# A nanobody against a Pelotomaculum universal stress protein

Target, universal stress protein from Pelotomaculum sp. PtaB.Bin104: MYDKILVAFDNGNQSQKALDNAIKLARSLKSKISIVTSFNISDYTLSFGEVAVRKEIEDQTRSHIEEILKSAAEKVAQEGIEVNTEILYGTPGEAIAQYAKDKNVNLIVIGSNNRNAIGRMFLGSVSNYVVHHAQRPVLVIRE

Starting nanobody, numbered sequentially rather than by an antibody scheme: QVQLVESGGGLVQPGRSLRLSCAASGYIFRFAYAAWYRQAPGKQRELVASIVGENFTKYADSVKGRFTISRDNGKNTVYLQMNSLKPEDTAVYYCNVGGRSYWGQGTQVTVSS

Here is the predicted structure of the unmutated complex.
Amino acid sequence: MYDKILVAFDNGNQSQKALDNAIKLARSLKSKISIVTSFNISDYTLSFGEVAVRKEIEDQTRSHIEEILKSAAEKVAQEGIEVNTEILYGTPGEAIAQYAKDKNVNLIVIGSNNRNAIGRMFLGSVSNYVVHHAQRPVLVIRE
Amino acid sequence: QVQLVESGGGLVQPGRSLRLSCAASGYIFRFAYAAWYRQAPGKQRELVASIVGENFTKYADSVKGRFTISRDNGKNTVYLQMNSLKPEDTAVYYCNVGGRSYWGQGTQVTVSS
């Protein structure tokens, strides 16, 4: 039924909880896990001079994320679960929803807790977009 | 042109805490990558902590659980919260926003009994 589970992962506390919950589900359901992060490099200005320095920083940024995703994937693999990782570029919610469609993902697991400027927890823009626009079941992890 | 200014260093007793700040100045920037390095006398500069975006953090084994790197919601300021300081944490601390060219002048941290 739920053969392919996608975890939207940003290394934050709620996405760590989302991963933990996805592992529990995958053990029970004999599912595969895709750990997916969305990182919009265009939100960041790299006006440091030379083009070569910009590329070095972009490569460093990508490698940094890849190492953290590899560690998260190893946590999943230690539970005997087939796992892959992907970094998606572009508008985060749209990229996640499109990836889930393209890969025939059966369930999207995503965290919801974020704090606004006054400390109130809310559904972040990415998870809100995914809930409203992904045409796949979505499990939102609140705590 | 980007200039990085570290602050928050000082002389403290073992077990105490310090918070380092790195403020970047310049017309346009919102850096994806930031890191804190340190250099003790007679040693090579070593990575202490790094962050990509808001949450992709990494730490040297010697500081895990004691130090926390953070940033102010995508602004041009990066922090290093250093708890449970030890004499071996004594060094000049430098911030870097990626590549080899964008370093601050450093701030001295001295932990002595």
């Amino acid at each position: 039924m739920y053969d392919k589970i996608l975890v939207a992962f940003d290394n934050g506390n709620q996405s760590q909880k989302a991963l933990d919950n996805a592992i529990k589900l995958a053990r029970s359901l004999k599912s595969k896990i895709s750990i997916v992060t969305s990182f919009n490099i265009s939100d960041y200005t790299l006006s440091f001079g030379e083009v070569a320095v910009r590329k070095e920083i972009e490569d460093q940024t990508r490698s940094h994320i890849e190492e953290i995703l590899k560690s998260a994937a190893e946590k999943v693999a230690q539970e005997g679960i087939e796992v892959n990782t992907e970094i998606l570029y572009g508008t985060p919610g749209e990229a996640i929803a499109q990836y889930a469609k393209d890969k025939n993902v059966n369930l999207i697991v995503i965290g919801s807790n974020n704090r606004n400027a006054i400390g109130r927890m809310f559904l972040g823009s990415v998870s809100n977009y995914v809930v409203h626009h992904a045409q796949r079941p979505v499990l939102v992890i609140r705590e | 042109q980007v200039q990085l200014v570290e602050s928050g260093g000082g002389l403290v007793q073992p077990g105490r805490s310090l918070r380092l700040s790195c403020a970047a100045s310049g017309y346009i920037f919102r850096f994806a990558y930031a890191a804190w390095y340190r250099q003790a006398p007679g040693k090579q500069r070593e990575l202490v902590a790094s962050i990509v975006g808001e949450n992709f953090t990494k730490y040297a084994d010697s500081v895990k659980g004691r130090f926390t790197i953070s940033r102010d919601n995508g602004k041009n300021t990066v922090y290093l919260q250093m708890n449970s300081l030890k004499p071996e944490d004594t060094a000049v601390y430098y911030c870097n926003v990626g590549g080899r060219s964008y370093w601050g002048q450093g701030t001295q941290v001295t932990v002595s009994s």

Every structure and outcome here reflects a computational prediction of the interface, not an experiment.

## The binder loops around target Tyr44 and Phe48

The first mutant is p.Phe31Leu + p.Gly53Leu + p.Arg100Glu. Binder Phe31 (CDR1) grazes target Tyr44, Thr45 and Phe48, Gly53 (CDR2) grazes target Phe39 and Tyr44, and Arg100 (CDR3) grazes target Glu56. The predicted effect is strongly negative, and no reliable pose emerges. Leu53 may crowd the target's rings, and Glu100 may repel its glutamate.

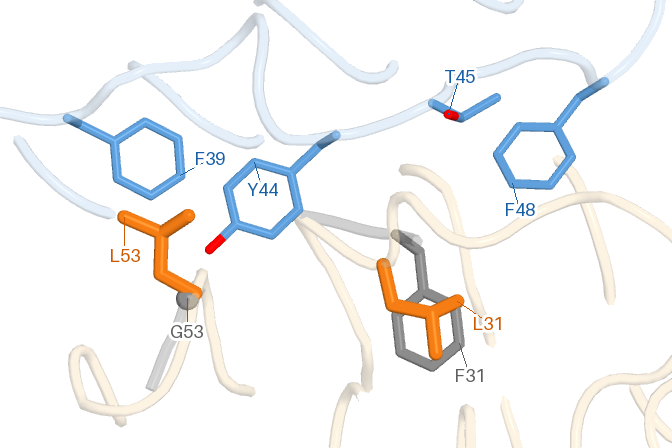
Replacements p.Gly53Leu + p.Phe31Leu, overlaid on the starting pose near target Phe39, Tyr44 and Phe48, with old side chains gray, new ones orange and target residues blue. These views use one predicted model apiece and draw its polar contacts as dashes; some don't hold up in repeat predictions, and the text doesn't count them.

In p.Ile28Thr + p.Phe31Tyr + p.Tyr102Leu, binder Ile28 has no lasting contact and Phe31 only light ones, while Tyr102 meets target Phe48 and Val53 and hydrogen-bonds to the former's backbone. This mutant is predicted to bind better and becomes the parent sequence, the best so far on which later mutants build. Tyr31 rests on target Phe39 and Tyr44, Thr28 brushes target Ser47, and Leu102 keeps only the packing. Binder Tyr27 gains target Ile57 and Tyr33 gains target Thr61, so closer CDR1 seating may outweigh lost hydrogen bonds.

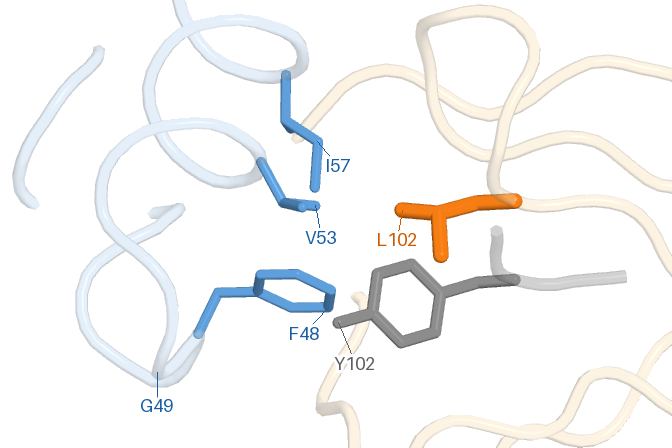
Replacement p.Tyr102Leu beside target Phe48, Val53 and Ile57.

Next, p.Arg30Asn + p.Tyr31Phe + p.Leu102Tyr alters Arg30, which lies on target Tyr44, and reverts two of those replacements. The modelled interaction gets much weaker. The pose shifts, Phe31 and Tyr102 lose steady contact, and Asn30 only skims the target. Both aromatics contacted the target in the starting design, which casts suspicion on shortening Arg30.

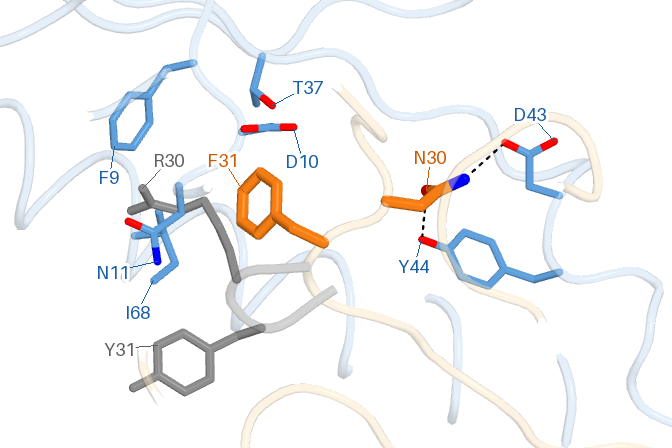
Replacements p.Arg30Asn + p.Tyr31Phe near target Asp43 and Tyr44, with the parent overlaid on the mutant's pose.

## The target's His64 helix and Asn11 loop

Mutant p.Phe56Trp + p.Lys58Glu + p.Val97Leu changes Phe56, nestled among target Asp10, Asn11, Thr37, Ile65 and Ile68; Lys58, salt-bridged to target Glu67; and Val97, just reaching target Ile57. It is far less likely to bind, by the model, and has no dependable pose. Tryptophan may overfill the pocket, and the charge reversal presumably turns attraction into repulsion.

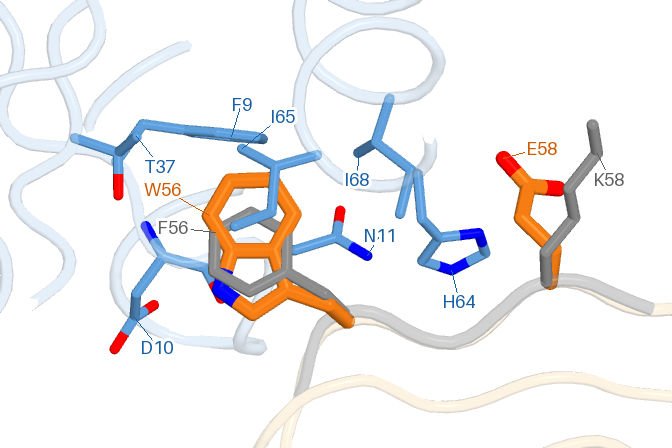
Replacements p.Phe56Trp + p.Lys58Glu with target Asn11, Thr37, His64 and Ile68.

With p.Arg30Asn + p.Tyr33Trp + p.Ser50Phe, the affected contacts are Arg30 on target Tyr44, Tyr33 along target Gln60, Thr61 and His64, and Ser50's hydrogen bond to that histidine. A much weaker binder is expected, and its placement is uncertain. Two larger rings may not fit against the helix.

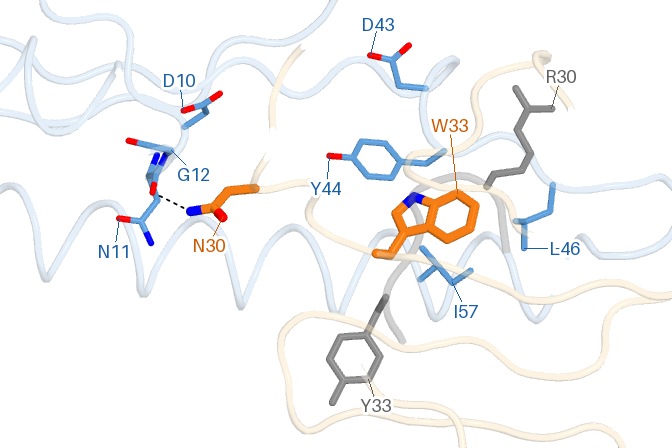
Replacements p.Tyr33Trp + p.Arg30Asn with target Asn11, Asp43 and Tyr44.

Mutant p.Tyr33Asn + p.Ile51Leu + p.Asn55Trp revisits Tyr33, along with Ile51, which grazes target His64, and Asn55, which lies on target Asn11 and Gly12. The predicted effect is sharply negative, without a credible pose. Asn33 probably covers too little helix, and Trp55 may be too bulky for the loop.

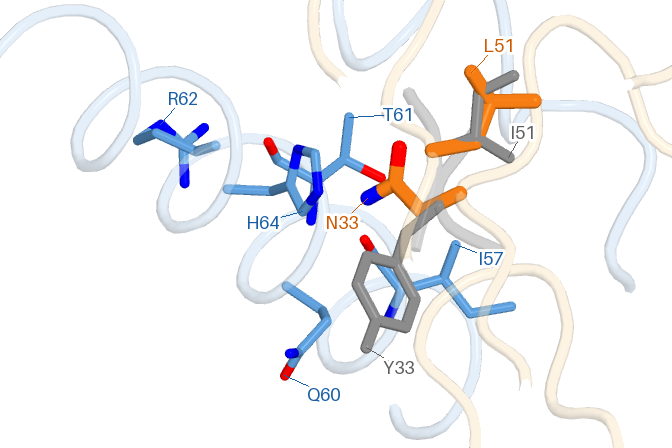
Replacements p.Tyr33Asn + p.Ile51Leu, overlaid on the parent pose near target Gln60, Thr61 and His64.

## The target helix from Glu56 to Thr61 and its neighbours

In p.Arg30Tyr + p.Thr57Leu + p.Gly98His, Arg30 contacts target Tyr44, Thr57 skims target Asn11, His64 and Ile68, and Gly98 skims target Gln60. The mutant is predicted to bind much worse. Tyr30 trades target Tyr44 for Asp43, Leu57 stays peripheral, and His98 meets target Ile57 and hydrogen-bonds to target Glu56. These contacts do not readily explain the drop.

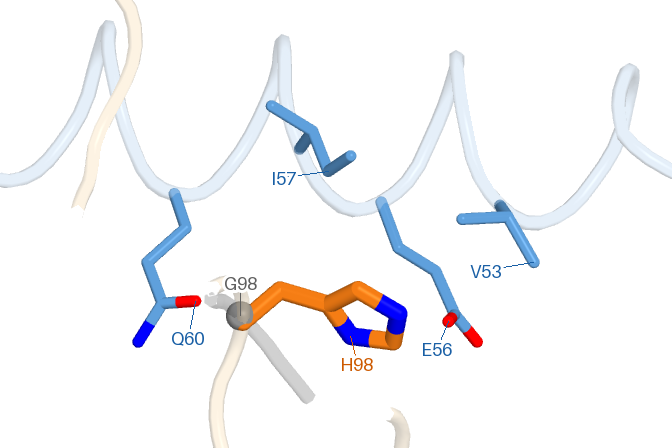
Replacement p.Gly98His beside target Glu56, Ile57 and Gln60.

Mutant p.Tyr31Met + p.Tyr33Arg + p.Val52Thr replaces the tyrosines facing target Phe39 and Gln60, and a valine enclosed by target Phe39, Thr61, His64 and Ile65. By the model, binding becomes far less likely, with no settled pose. Losing two rings and putting a hydroxyl in a largely nonpolar site could each contribute.

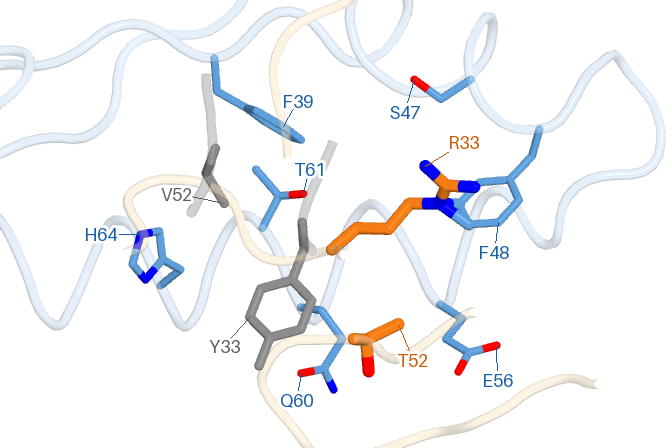
Replacements p.Tyr33Arg + p.Val52Thr with target Phe39, Gln60, Thr61 and His64.

Mutant p.Tyr27Val + p.Tyr31Asn + p.Tyr33Val changes those tyrosines and Tyr27, which spans target Phe48 and Ile57. The modelled interaction gets weaker. Val27 contacts target Leu46 and Phe48 but loses Ile57, Asn31 loses target Tyr44, and Val33 loses target His64. The shorter side chains seem to preserve the pose while covering less surface.

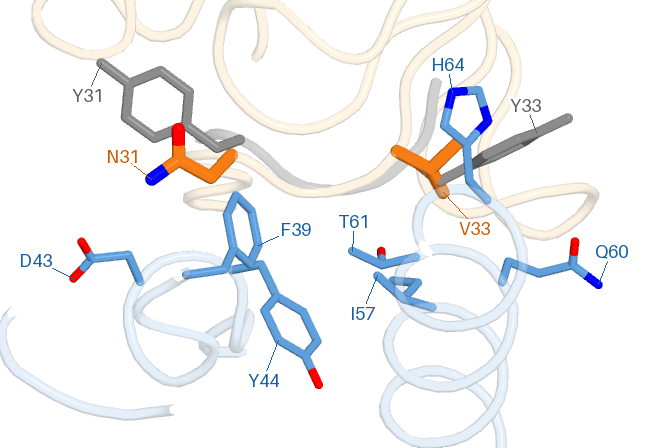
Replacements p.Tyr33Val + p.Tyr31Asn with target Phe39, Tyr44, Gln60 and His64.

In p.Ile51Val + p.Val97Ile + p.Gly99Ser, the old residues make only glancing contact with target His64, Ile57 and Glu56, respectively. This mutant is expected to be a stronger binder and becomes the parent sequence. Val51 remains marginal, Ile97 packs against target Ile57, and Ser99 hydrogen-bonds to target Glu56. These small CDR3 extensions plausibly close gaps with matching chemistry, though neither is tested alone.

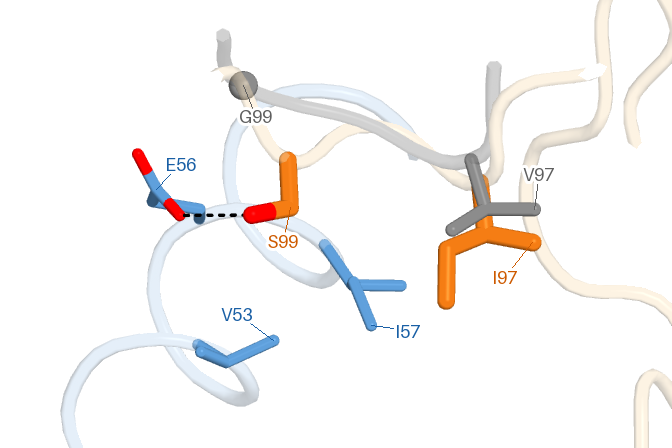
Replacements p.Gly99Ser + p.Val97Ile beside target Glu56 and Ile57.

## The target's Phe39 patch and flanking surfaces

Mutant p.Arg30Trp + p.Tyr31Ala + p.Tyr33His alters Arg30, now on target Asp43 and Tyr44; Tyr31, on target Phe39; and Tyr33, whose helix contacts include a hydrogen bond to target Gln60. It is predicted to bind far worse, and no trustworthy pose is found. Ala31 offers little surface, and His33 may lack tyrosine's reach.

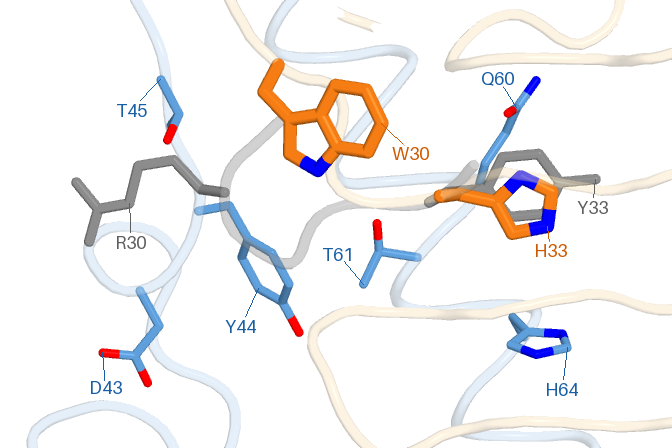
Replacements p.Tyr33His + p.Arg30Trp with target Asp43, Tyr44, Gln60 and His64.

In p.Ala32Phe + p.Gly53Trp + p.Ile97Trp, Ala32 sits against target Tyr44, Gly53 near target Phe39, and Ile97 against target Ile57. The predicted effect is strongly negative, leaving the pose unresolved. These close approaches probably have no room for large rings.

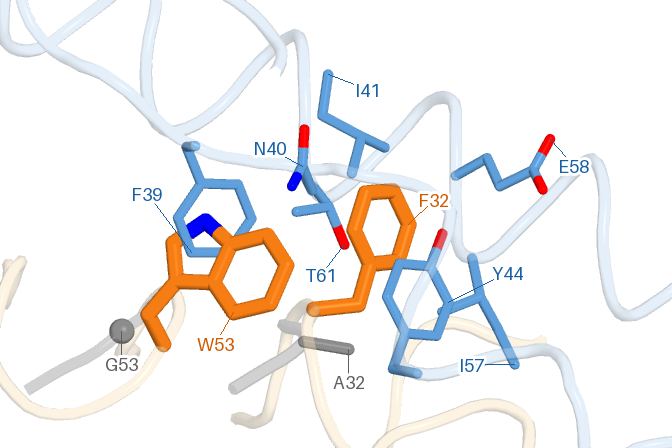
Replacements p.Ala32Phe + p.Gly53Trp, overlaid on the parent pose near target Phe39 and Tyr44.

Mutant p.Gly26Glu + p.Asn55His + p.Gly98Ser changes Gly26, near target Ser47; Asn55, hydrogen-bonded to target Asp10 and Asn11; and Gly98, skimming target Glu56, Ile57 and Gln60. The modelled interaction gets much weaker. Glu26 makes no lasting contact, His55 loses the bond to target Asp10, and Ser98 meets target Phe48. CDR1 appears to reseat unfavorably: despite gains at binder Phe29 and Arg30, Tyr31 leaves target Phe39 and Tyr33 loses its hydrogen bonds.

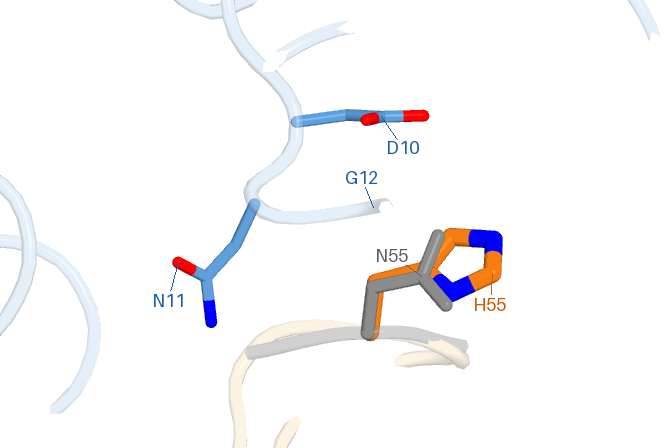
Replacement p.Asn55His beside target Asp10, Asn11 and Gly12.

With p.Arg30Tyr + p.Ala32Pro + p.Gly98Arg, the old contacts are Arg30 and Ala32 on target Tyr44, Arg30 on target Asp43, and Gly98 lightly against the helix. A far weaker binder is expected, with no convincing placement. Proline may distort CDR1, and position 98 may need glycine's small size or flexibility.

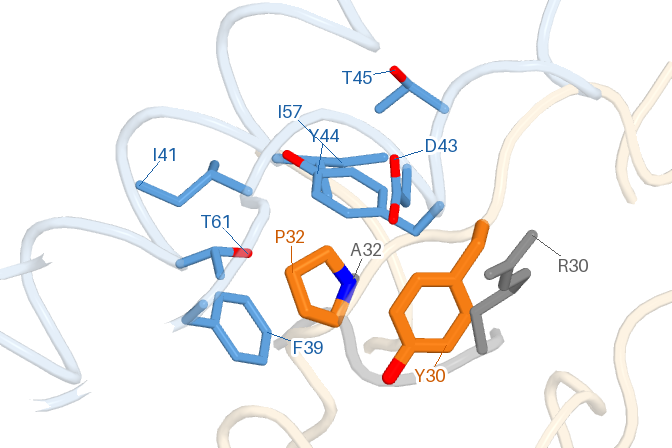
Replacements p.Ala32Pro + p.Arg30Tyr, overlaid on the parent pose near target Phe39, Asp43 and Tyr44.

Mutant p.Tyr33Asn + p.Ser50Leu + p.Phe56Trp changes the residues along target Gln60, beside target His64 and in the pocket by target Ile65 and Ile68. It is much less likely to bind, by the model, and finds no reliable pose. Lost helix coverage and crowding by CDR2 are plausible causes.

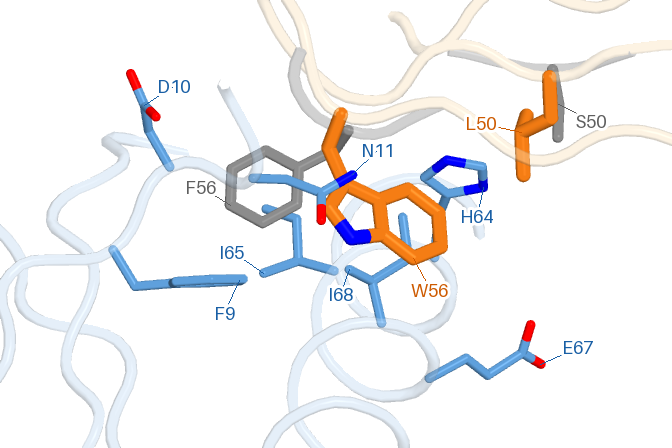
Replacements p.Phe56Trp + p.Ser50Leu, overlaid on the parent pose near target Asn11, His64 and Ile68.

## What the target wants from a binder

The best design carries p.Ile28Thr + p.Phe31Tyr + p.Ile51Val + p.Val97Ile + p.Gly99Ser + p.Tyr102Leu. It is predicted to bind better than the starting nanobody, with a confidently modelled interface.

Final sequence: QVQLVESGGGLVQPGRSLRLSCAASGYTFRYAYAAWYRQAPGKQRELVASVVGENFTKYADSVKGRFTISRDNGKNTVYLQMNSLKPEDTAVYYCNIGSRSLWGQGTQVTVSS

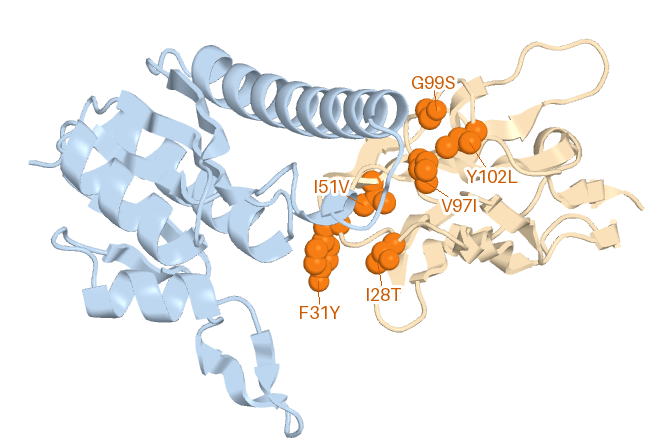
The final complex, with the target pale blue, the binder pale orange and side chains that differ from the start as orange spheres.

Because replacements come in groups, individual preferences are inferences. In CDR1, the predictions favor tyrosines at 27, 31 and 33, covering target Phe48, Phe39 and the Gln60 to His64 stretch, respectively, with Arg30 and a small Ala32 against target Tyr44. In CDR2, they favor nonpolar Val52 and Phe56 around target Ile65, Asn55 bonding to target Asp10 and Asn11, and positive Lys58 opposite target Glu67. In CDR3, they favor isoleucine at 97 against target Ile57 and a small hydrogen-bond donor at 99 for target Glu56.

The predictions argue against replacing Arg30 or the CDR1 tyrosines, adding bulk at binder positions 32, 50, 53, 55, 56 or 98, and placing acidic side chains opposite the target's glutamates.